Nanobody mutations against a HicB family protein

The target is a HicB family protein from Actinomycetota.

Target sequence: MKTYQASVERDGKFWLIHIPGIGVTQARHLRELDEMARDLVVAMTGETPDSFSLEVTTRLPEEVQEHLRKAAQLRAESSRTQSEAAAEIRIAARQLVDAGLPLRDVGKLLGVSYQRAHQLAS

Starting nanobody, numbered sequentially rather than by an antibody scheme: QVQLQESGGGSVQAGGSLTLSCAASGYTFSGSYMGWFRQAPGKENEGVAAINGSGGATTYADSVKGRFTISRDNAKDTVYLRMNSLKPEDTAIYYCASVHRDAYTGKRKKYWGQGTQVTVSS

Here is the predicted structure of the unmutated complex.
């Protein structure tokens, strides 16, 4: 079964669909992409309907991509800082236990349950 | 019943022009993807040009780009192929094809006309 590649990008009021080796077409809405691309393949080749597969890649506007990249960076930084904070709390719990404090007092000082203080110090 | 009838074929000298017509009936023409195919003696069937339902998207085989123009008149249920700067290599039987999606099943069906002969002499 042959696979056709379709790349899609915004062009004015339409989504431009390019299938290398076959040609170009367009769709007004994203939900029409698969239908329009398949119609083009069938209209330009000897393929029968359902005799091929289609992979569609949609390119977003550059400004939108920039915002998505920034959001991903911020999420990664948040995850890293939360991991660092968790590591510091674990160190603090261990030091309090090594200093002889009962686990209930360690939990109160760190704002966690007795069970959580035990996990952090083990 | 879908019916496609080509017309406008004939003989012409190299460098000449012809316009093929394909009259469609038996379905909602304005929603169908239309194409022209050709078959030269001893060669496989070749997609030449295609046009979407609205007429807003056209595509062409590399061998005919700049010389052939596909168009449609949805009021007359007709698709056209204007062929300019004809070459002996364009000699073939030309077929109109329609890609129609069944309203009930959603499956695509491809319908063919009977063909019209185009002969380009040196």
């Amino acid at each position: 079964m042959k696979t056709y590649q379709a790349s899609v990008e915004r062009d004015g009021k339409f989504w431009l669909i390019h299938i290398p080796g076959i040609g170009v077409t367009q769709a007004r809405h994203l939900r029409e992409l698969d239908e329009m691309a398949r119609d083009l393949v069938v209209a330009m080749t000897g393929e029968t309907p359902d005799s091929f597969s289609l992979e569609v890649t949609t390119r977003l506007p550059e400004e939108v991509q920039e915002h998505l990249r920034k959001a991903a960076q911020l999420r990664a930084e948040s995850s890293r800082t939360q991991s660092e904070a968790a590591a510091e709390i674990r160190i603090a719990a261990r030091q309090l236990v090594d200093a002889g404090l009962p686990l209930r007092d360690v939990g109160k000082l760190l704002g966690v349950s007795y069970q959580r203080a035990h996990q952090l110090a083990s | 019943q879908v019916q496609l009838q080509e017309s406008g074929g004939g003989s012409v000298q190299a460098g000449g022009s012809l316009t093929l017509s394909c009259a469609a009936s038996g379905y909602t023409f304005s929603g169908s993807y239309m194409g022209w195919f050709r078959q030269a003696p001893g060669k496989e069937n070749e997609g030449v040009a295609a046009i979407n339902g609205s007429g807003g998207a056209t595509t062409y085989a590399d061998s005919v780009k700049g010389r052939f123009t596909i168009s449609r008149d949805n009021a007359k249920d007709t698709v056209y192929l204007r062929m300019n700067s004809l070459k002996p290599e364009d000699t073939a039987i030309y077929y109109c094809a329609s890609v129609h999606r069944d309203a009930y099943t959603g499956k695509r069906k491809k319908y063919w006309g009977q063909g019209t002969q185009v002969t380009v002499s040196s």

All structures and effects on binding described here are computed predictions, not laboratory measurements.

Candidate 1. Binding to the target is predicted to be impaired by G35L. The binder's G35, in CDR1, only grazes target A43, and with leucine there the nanobody cannot be placed reliably on the target. Glycine has no side chain, so a plausible reading is that the position has no room for a branched one. The starting design remains the best design so far.

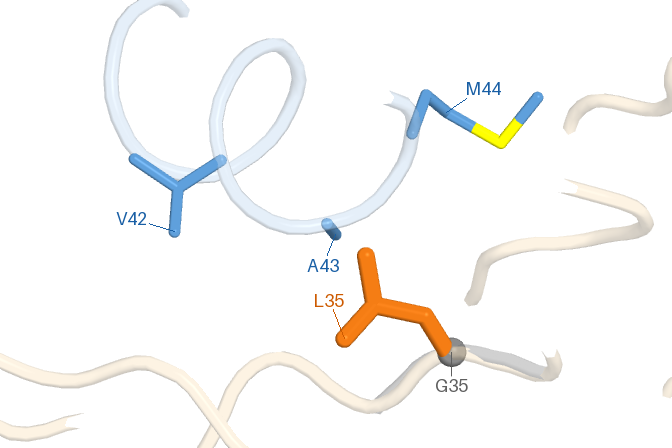
G35L laid onto the earlier design's pose, with the old residue in gray, the new side chain in orange and target V42, A43 and M44 in blue. Only one of the repeated predictions is pictured each time, with dashes for its possible hydrogen bonds; only those that persist from model to model count as bonds in the text.

Candidate 2. With V99L, the candidate underperforms the best design so far in the prediction. V99, in the binder's CDR3, rests against D39, V42 and A43 on a target helix, while the leucine variant has no dependable binding geometry. Leucine is also hydrophobic but is longer and branches further from the backbone, which suggests that shape matters here. Valine stays.

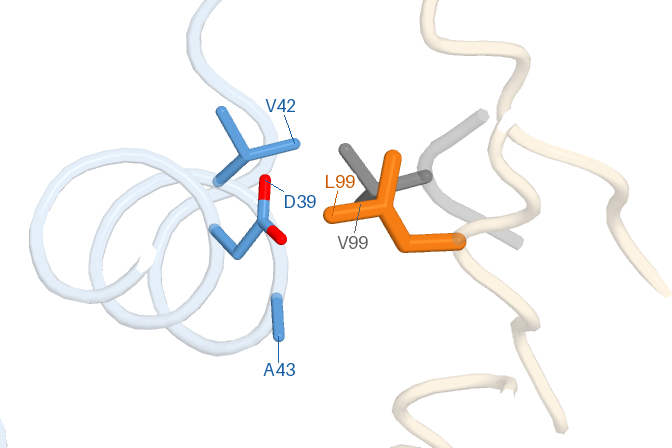
V99L beside target D39, V42 and A43.

Candidate 3. A50N on the binder brings predicted binding down relative to the best design so far. A50, in CDR2, sets its methyl group against target M44. The complex becomes uncertain with asparagine, perhaps because a larger, polar amide is poorly suited to lying against a methionine that offers little hydrogen bonding. The mutation is dropped.

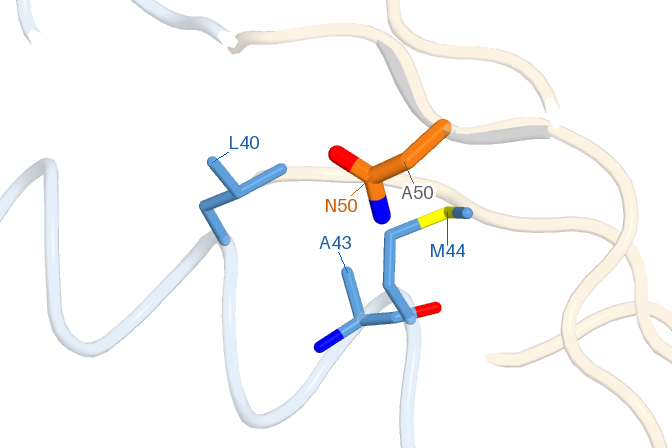
A50N laid onto the earlier design's pose, with target L40, A43 and M44.

Candidate 4. The modeling suggests that A50Y loosens binding compared with the best design so far. Tyrosine offers more nonpolar surface than the alanine that meets target M44, but no trustworthy arrangement of the two chains emerges. Asparagine and tyrosine differ in chemistry and both exceed alanine in size, so limited space is the simplest inference covering both. A50 is kept.

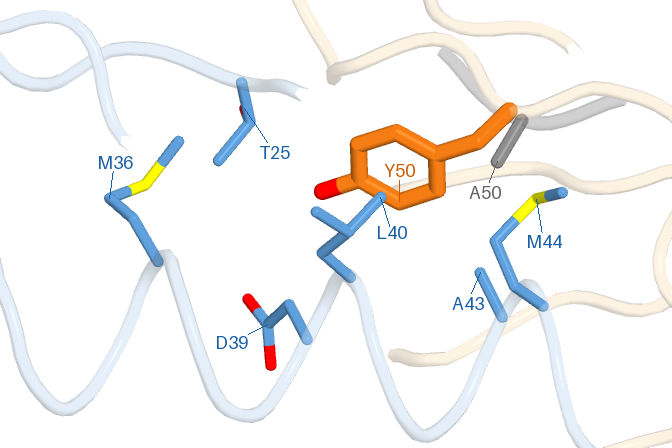
A50Y among target T25, M36, D39, L40, A43 and M44.

Candidate 5. Against the target, the V99W variant is predicted to perform worse than the best design so far. Valine's fit against target D39, V42 and A43 gives way to a complex too uncertain to read contacts from. As with leucine, the added bulk may keep the binder from settling against the helix. The starting design is retained.

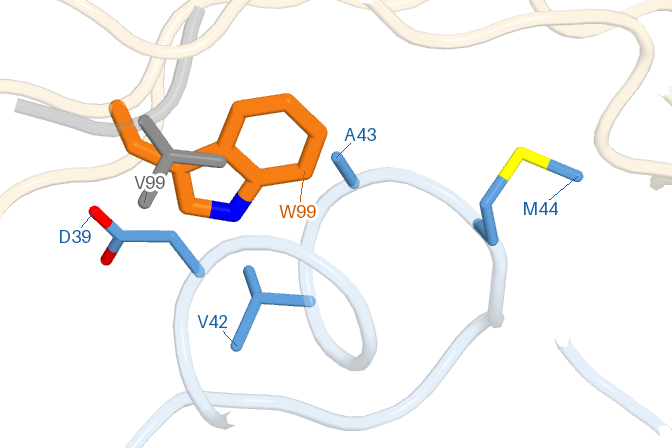
V99W laid onto the earlier design's pose, with target D39, V42, A43 and M44.

Candidate 6. Predicted binding to the target is improved by G53S. Neither glycine nor serine at this CDR2 position keeps up a contact with the target, so the contacts do not explain the gain. Serine allows fewer backbone conformations and might steady the loop. G53S is carried forward in the new best design so far.

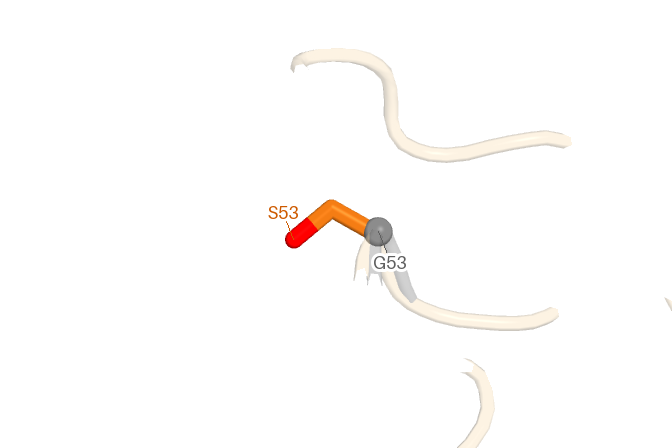
G53S, with no target residue near enough to be drawn.

Candidate 7. The candidate carrying A57L falls far below the best design so far in the prediction. A57, in the binder's CDR2, lies against T25 and Q26 on a target strand. With leucine, the binder's placement is unreliable, possibly because the loop in this design cannot present a longer side chain to the strand. The design with G53S alone stands.

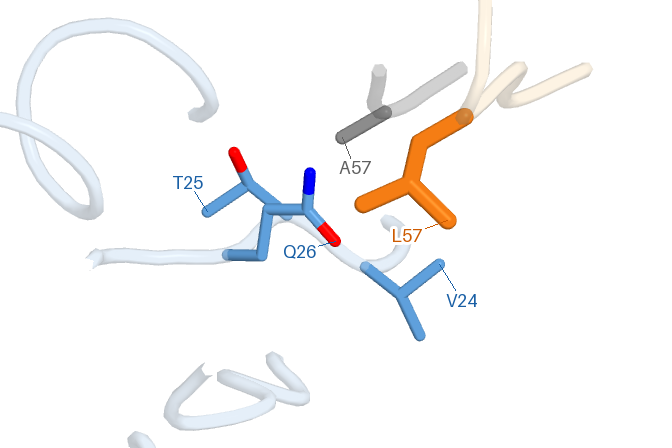
A57L beside target V24, T25 and Q26.

Candidate 8. V99A on the binder sends predicted binding sharply down from the best design so far. Alanine lacks two methyl groups that valine can offer to target D39, V42 and A43, and no well-defined complex results. Smaller and larger replacements have now both lost, suggesting that valine closely matches the space available. V99 is retained.

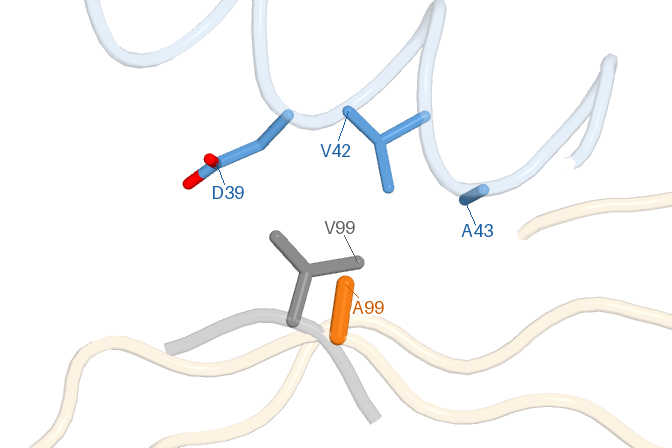
V99A beside target D39, V42 and A43.

Candidate 9. The modeling suggests that Y33I greatly loosens binding relative to the best design so far. Y33, in the binder's CDR1, spans two parts of the target, hydrogen bonding to T25 on the strand while lying against D39, L40 and A43 on the helix. The isoleucine variant finds no convincing position on the target. It lacks both the hydroxyl and the aromatic ring, and either loss could be responsible. Tyrosine stays.

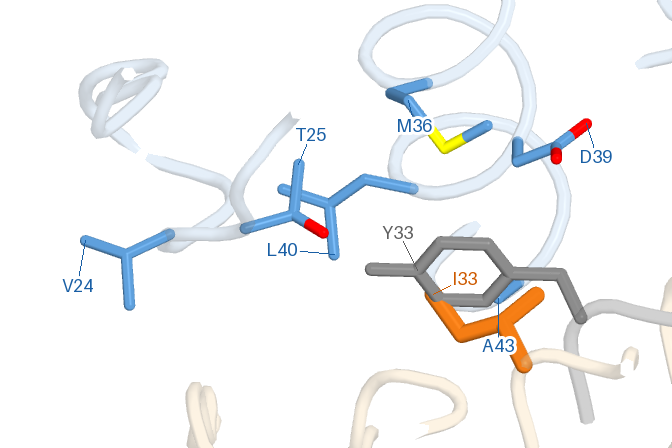
Y33I among target V24, T25, M36, D39, L40 and A43.

Candidate 10. Against the target, the N52P variant is predicted to perform better than the best design so far. N52, in the binder's CDR2, only brushes target T25 and Q26, and proline is in similarly faint contact with T25 and M36. Such marginal contacts hardly account for the gain. Proline restricts the backbone and may favor a loop shape that suits the target. N52P is carried forward with G53S.

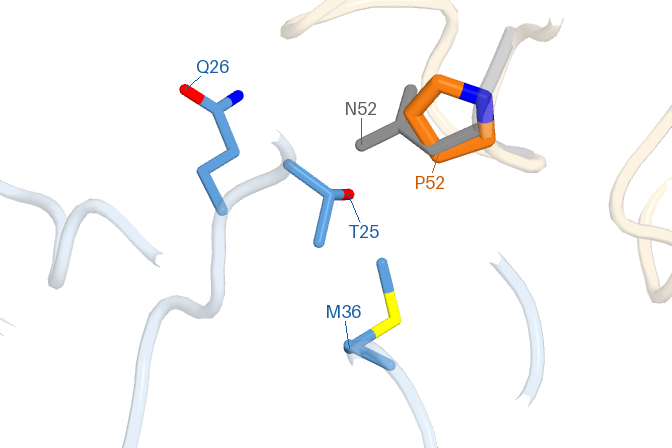
N52P near target T25, Q26 and M36.

Candidate 11. Under A57L, now made alongside P52 and S53, predicted binding is improved over the best design so far. Leucine keeps alanine's contacts with target T25 and Q26 and adds the hydrophobic V24, against which the binder's T59 now also packs. The same mutation fares far worse in candidate 7, and the two sequences differ only by N52P. Its value therefore depends on position 52, perhaps because proline shapes the loop so that leucine can lie along the strand. A57L is kept.

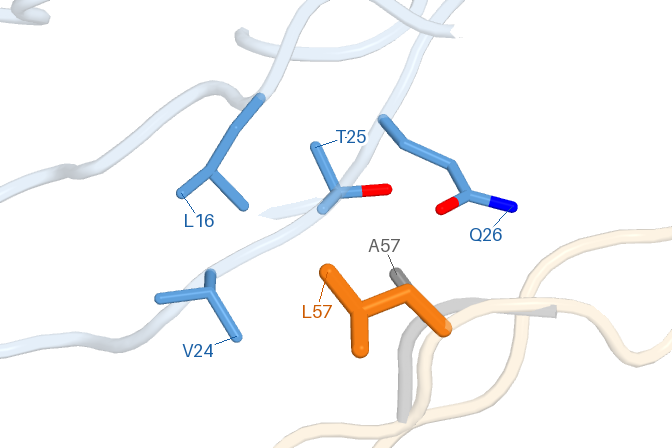
A57L beside target L16, V24, T25 and Q26.

Candidate 12. With R108H, the candidate is predicted to underperform the best design so far by a wide margin. R108, in the binder's CDR3, forms salt bridges with target E35 and D39 and lies against both, as well as P49. Histidine, shorter and mostly uncharged at neutral pH, keeps only the P49 contact. The binder's R101 gains packing against E35 and a salt bridge with D39, while its K110 loses a hydrogen bond to the backbone of target E47. The acidic pair appears to need a long, positive side chain at 108, for which R101 cannot compensate. Arginine stays.

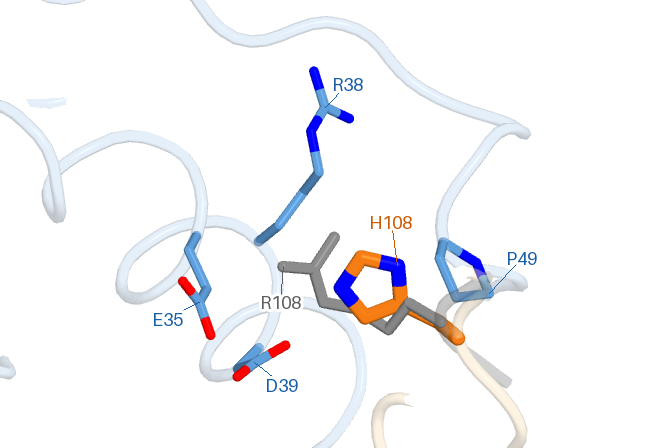
R108H beside target E35, R38, D39 and P49.

Candidate 13. K110L on the binder moves predicted binding up from the best design so far. This CDR3 lysine hydrogen bonds to the backbone of target V42, T45 and E47 and leans on V42. Leucine gives up those bonds and sits against V42 and G46. The binder's F37 also reaches G46, and R108 shifts its packing from target E35 to R38, bringing two positive charges close together. Hydrogen bonds from a charged group must repay the cost of shedding water, so a well-fitted nonpolar contact may be worth more here. K110L joins the three mutations already kept.

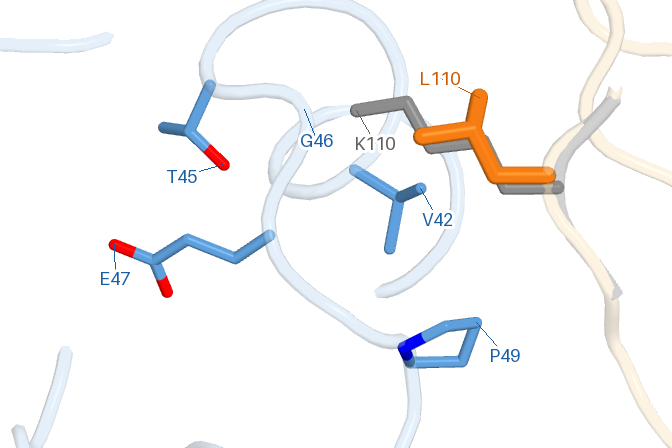
K110L among target V42, T45, G46, E47 and P49.

Candidate 14. The modeled complex suggests that L57H loosens binding compared with the best design so far. Histidine retains leucine's contacts with target V24, T25 and Q26 and also reaches L16. Meanwhile, the binder's R108 moves its packing from target R38 and P49 to E35 and D39, away from the like charge. These changes look mostly favorable and do not readily explain the loss, though a polar ring may suit the nonpolar L16 and V24 poorly. L57 remains.

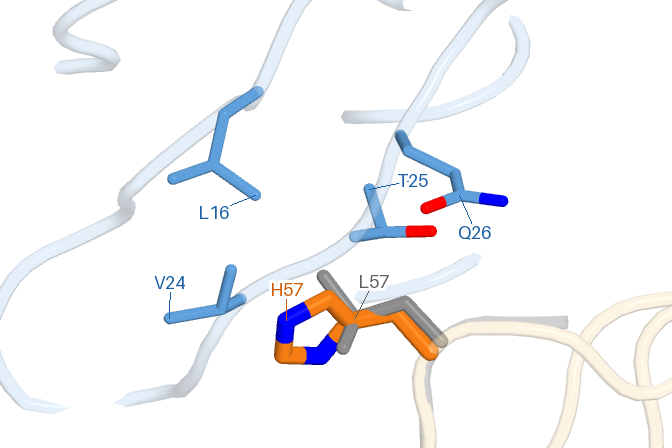
L57H beside target L16, V24, T25 and Q26.

Candidate 15. Against the target, the T59N variant is predicted to perform on par with the best design so far. At this CDR2 position, both residues hydrogen bond to the backbone of target V24 and touch G23, L40 and M44. Asparagine loses the packing against V24, while binder Y33, A50 and R108 gain contacts with target M36, A43 and E35, respectively. Keeping the hydrogen bond and most of the packing may be why the exchange is tolerated. With no gain, T59 stays.

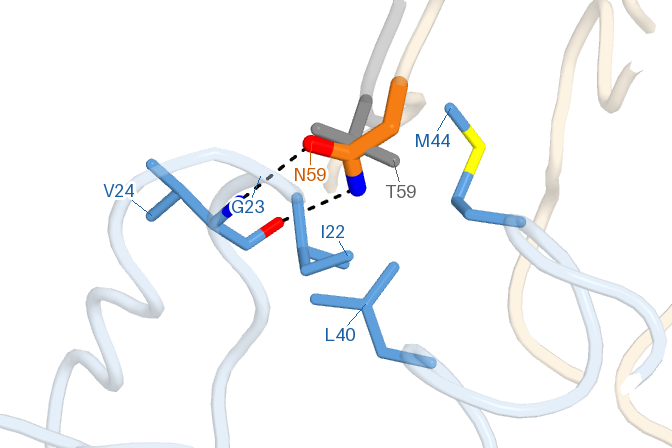
T59N among target I22, G23, V24, L40 and M44.

Candidate 16. Binding to the target is computed to be impaired under T58W. The binder's T58, in CDR2, only skims target V24, and tryptophan does no more despite its size. The contacts leave the loss unexplained, although a large ring could disturb the segment that holds L57 and T59 against the strand. The best design so far is unchanged.

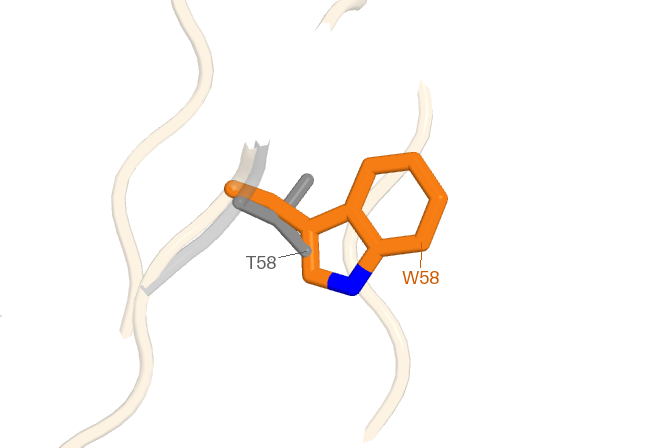
T58W, with no target residue close enough to be shown.

Candidate 17. The candidate with L110V is predicted to underperform the best design so far. Leucine's contacts with target V42 and G46 disappear, and valine meets P49 instead. Elsewhere, the binder's A50 picks up target A43, and R108 trades its salt bridge with target E35 for a hydrogen bond to that residue's backbone. Valine may be too short to fill leucine's place, and the lost salt bridge could add to the cost. L110 is kept.

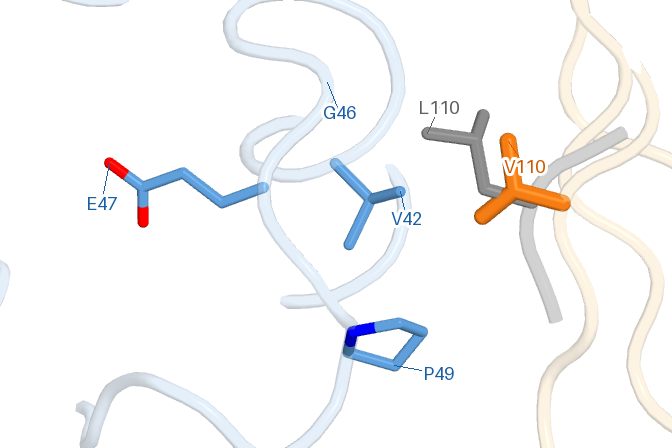
L110V beside target V42, G46, E47 and P49.

Candidate 18. L110F on the binder lowers predicted binding relative to the best design so far. Phenylalanine touches target V42 and G46 just as leucine does, so the contacts give no clear cause. Taken with the valine result, this suggests that hydrophobicity alone is insufficient and that leucine's shape fits better than a shorter branch or a flat ring. The mutation is dropped.

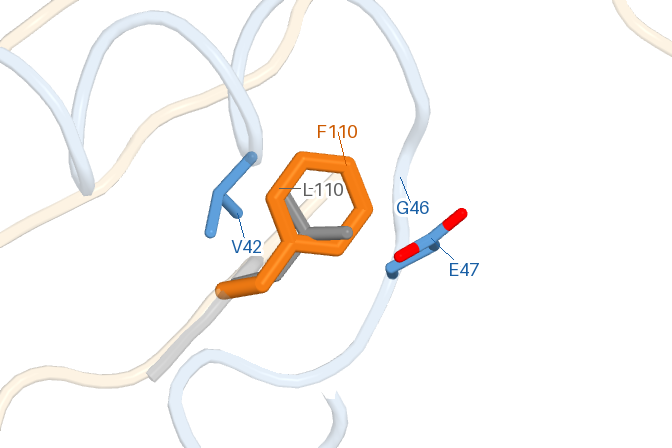
L110F beside target V42, G46 and E47.

The best design overall is candidate 13, which carries N52P, G53S, A57L and K110L. It is predicted to bind far better than the starting nanobody, and its interface is modeled with confidence.

Final sequence: QVQLQESGGGSVQAGGSLTLSCAASGYTFSGSYMGWFRQAPGKENEGVAAIPSSGGLTTYADSVKGRFTISRDNAKDTVYLRMNSLKPEDTAIYYCASVHRDAYTGKRKLYWGQGTQVTVSS

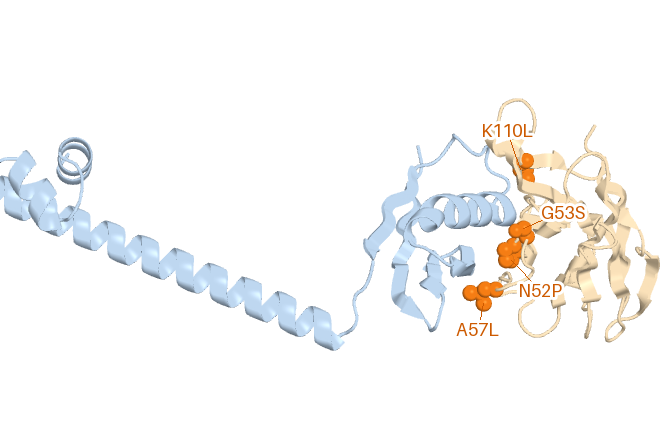
The whole final complex, with the target in pale blue, the binder in pale orange and the side chains changed by N52P, G53S, A57L and K110L as orange spheres.

The predictions favor a binder that covers both the target strand around V24 to Q26 and the helix from E35 to T45. At the center, they favor tyrosine at binder position 33 to link strand and helix, valine at 99 against target D39, V42 and A43, and a small alanine at 50 against M44. Framework F37 covers the end of the helix, though no mutation tests it. The target's acidic E35 and D39 are best met by arginine at 108, accompanied by the untested R101 on E35, while V42 and G46 favor leucine at 110.

Along the strand, the predictions favor leucine at binder position 57, provided proline is at 52, with serine at 53 helping despite having no steady target contact. Position 59 accepts threonine or asparagine, both of which hydrogen bond to the backbone of target V24. On the binder, they argue against adding bulk at 35, 50 or 58, resizing V99, replacing Y33 with isoleucine, placing histidine at 57 or 108, and exchanging L110 for valine or phenylalanine.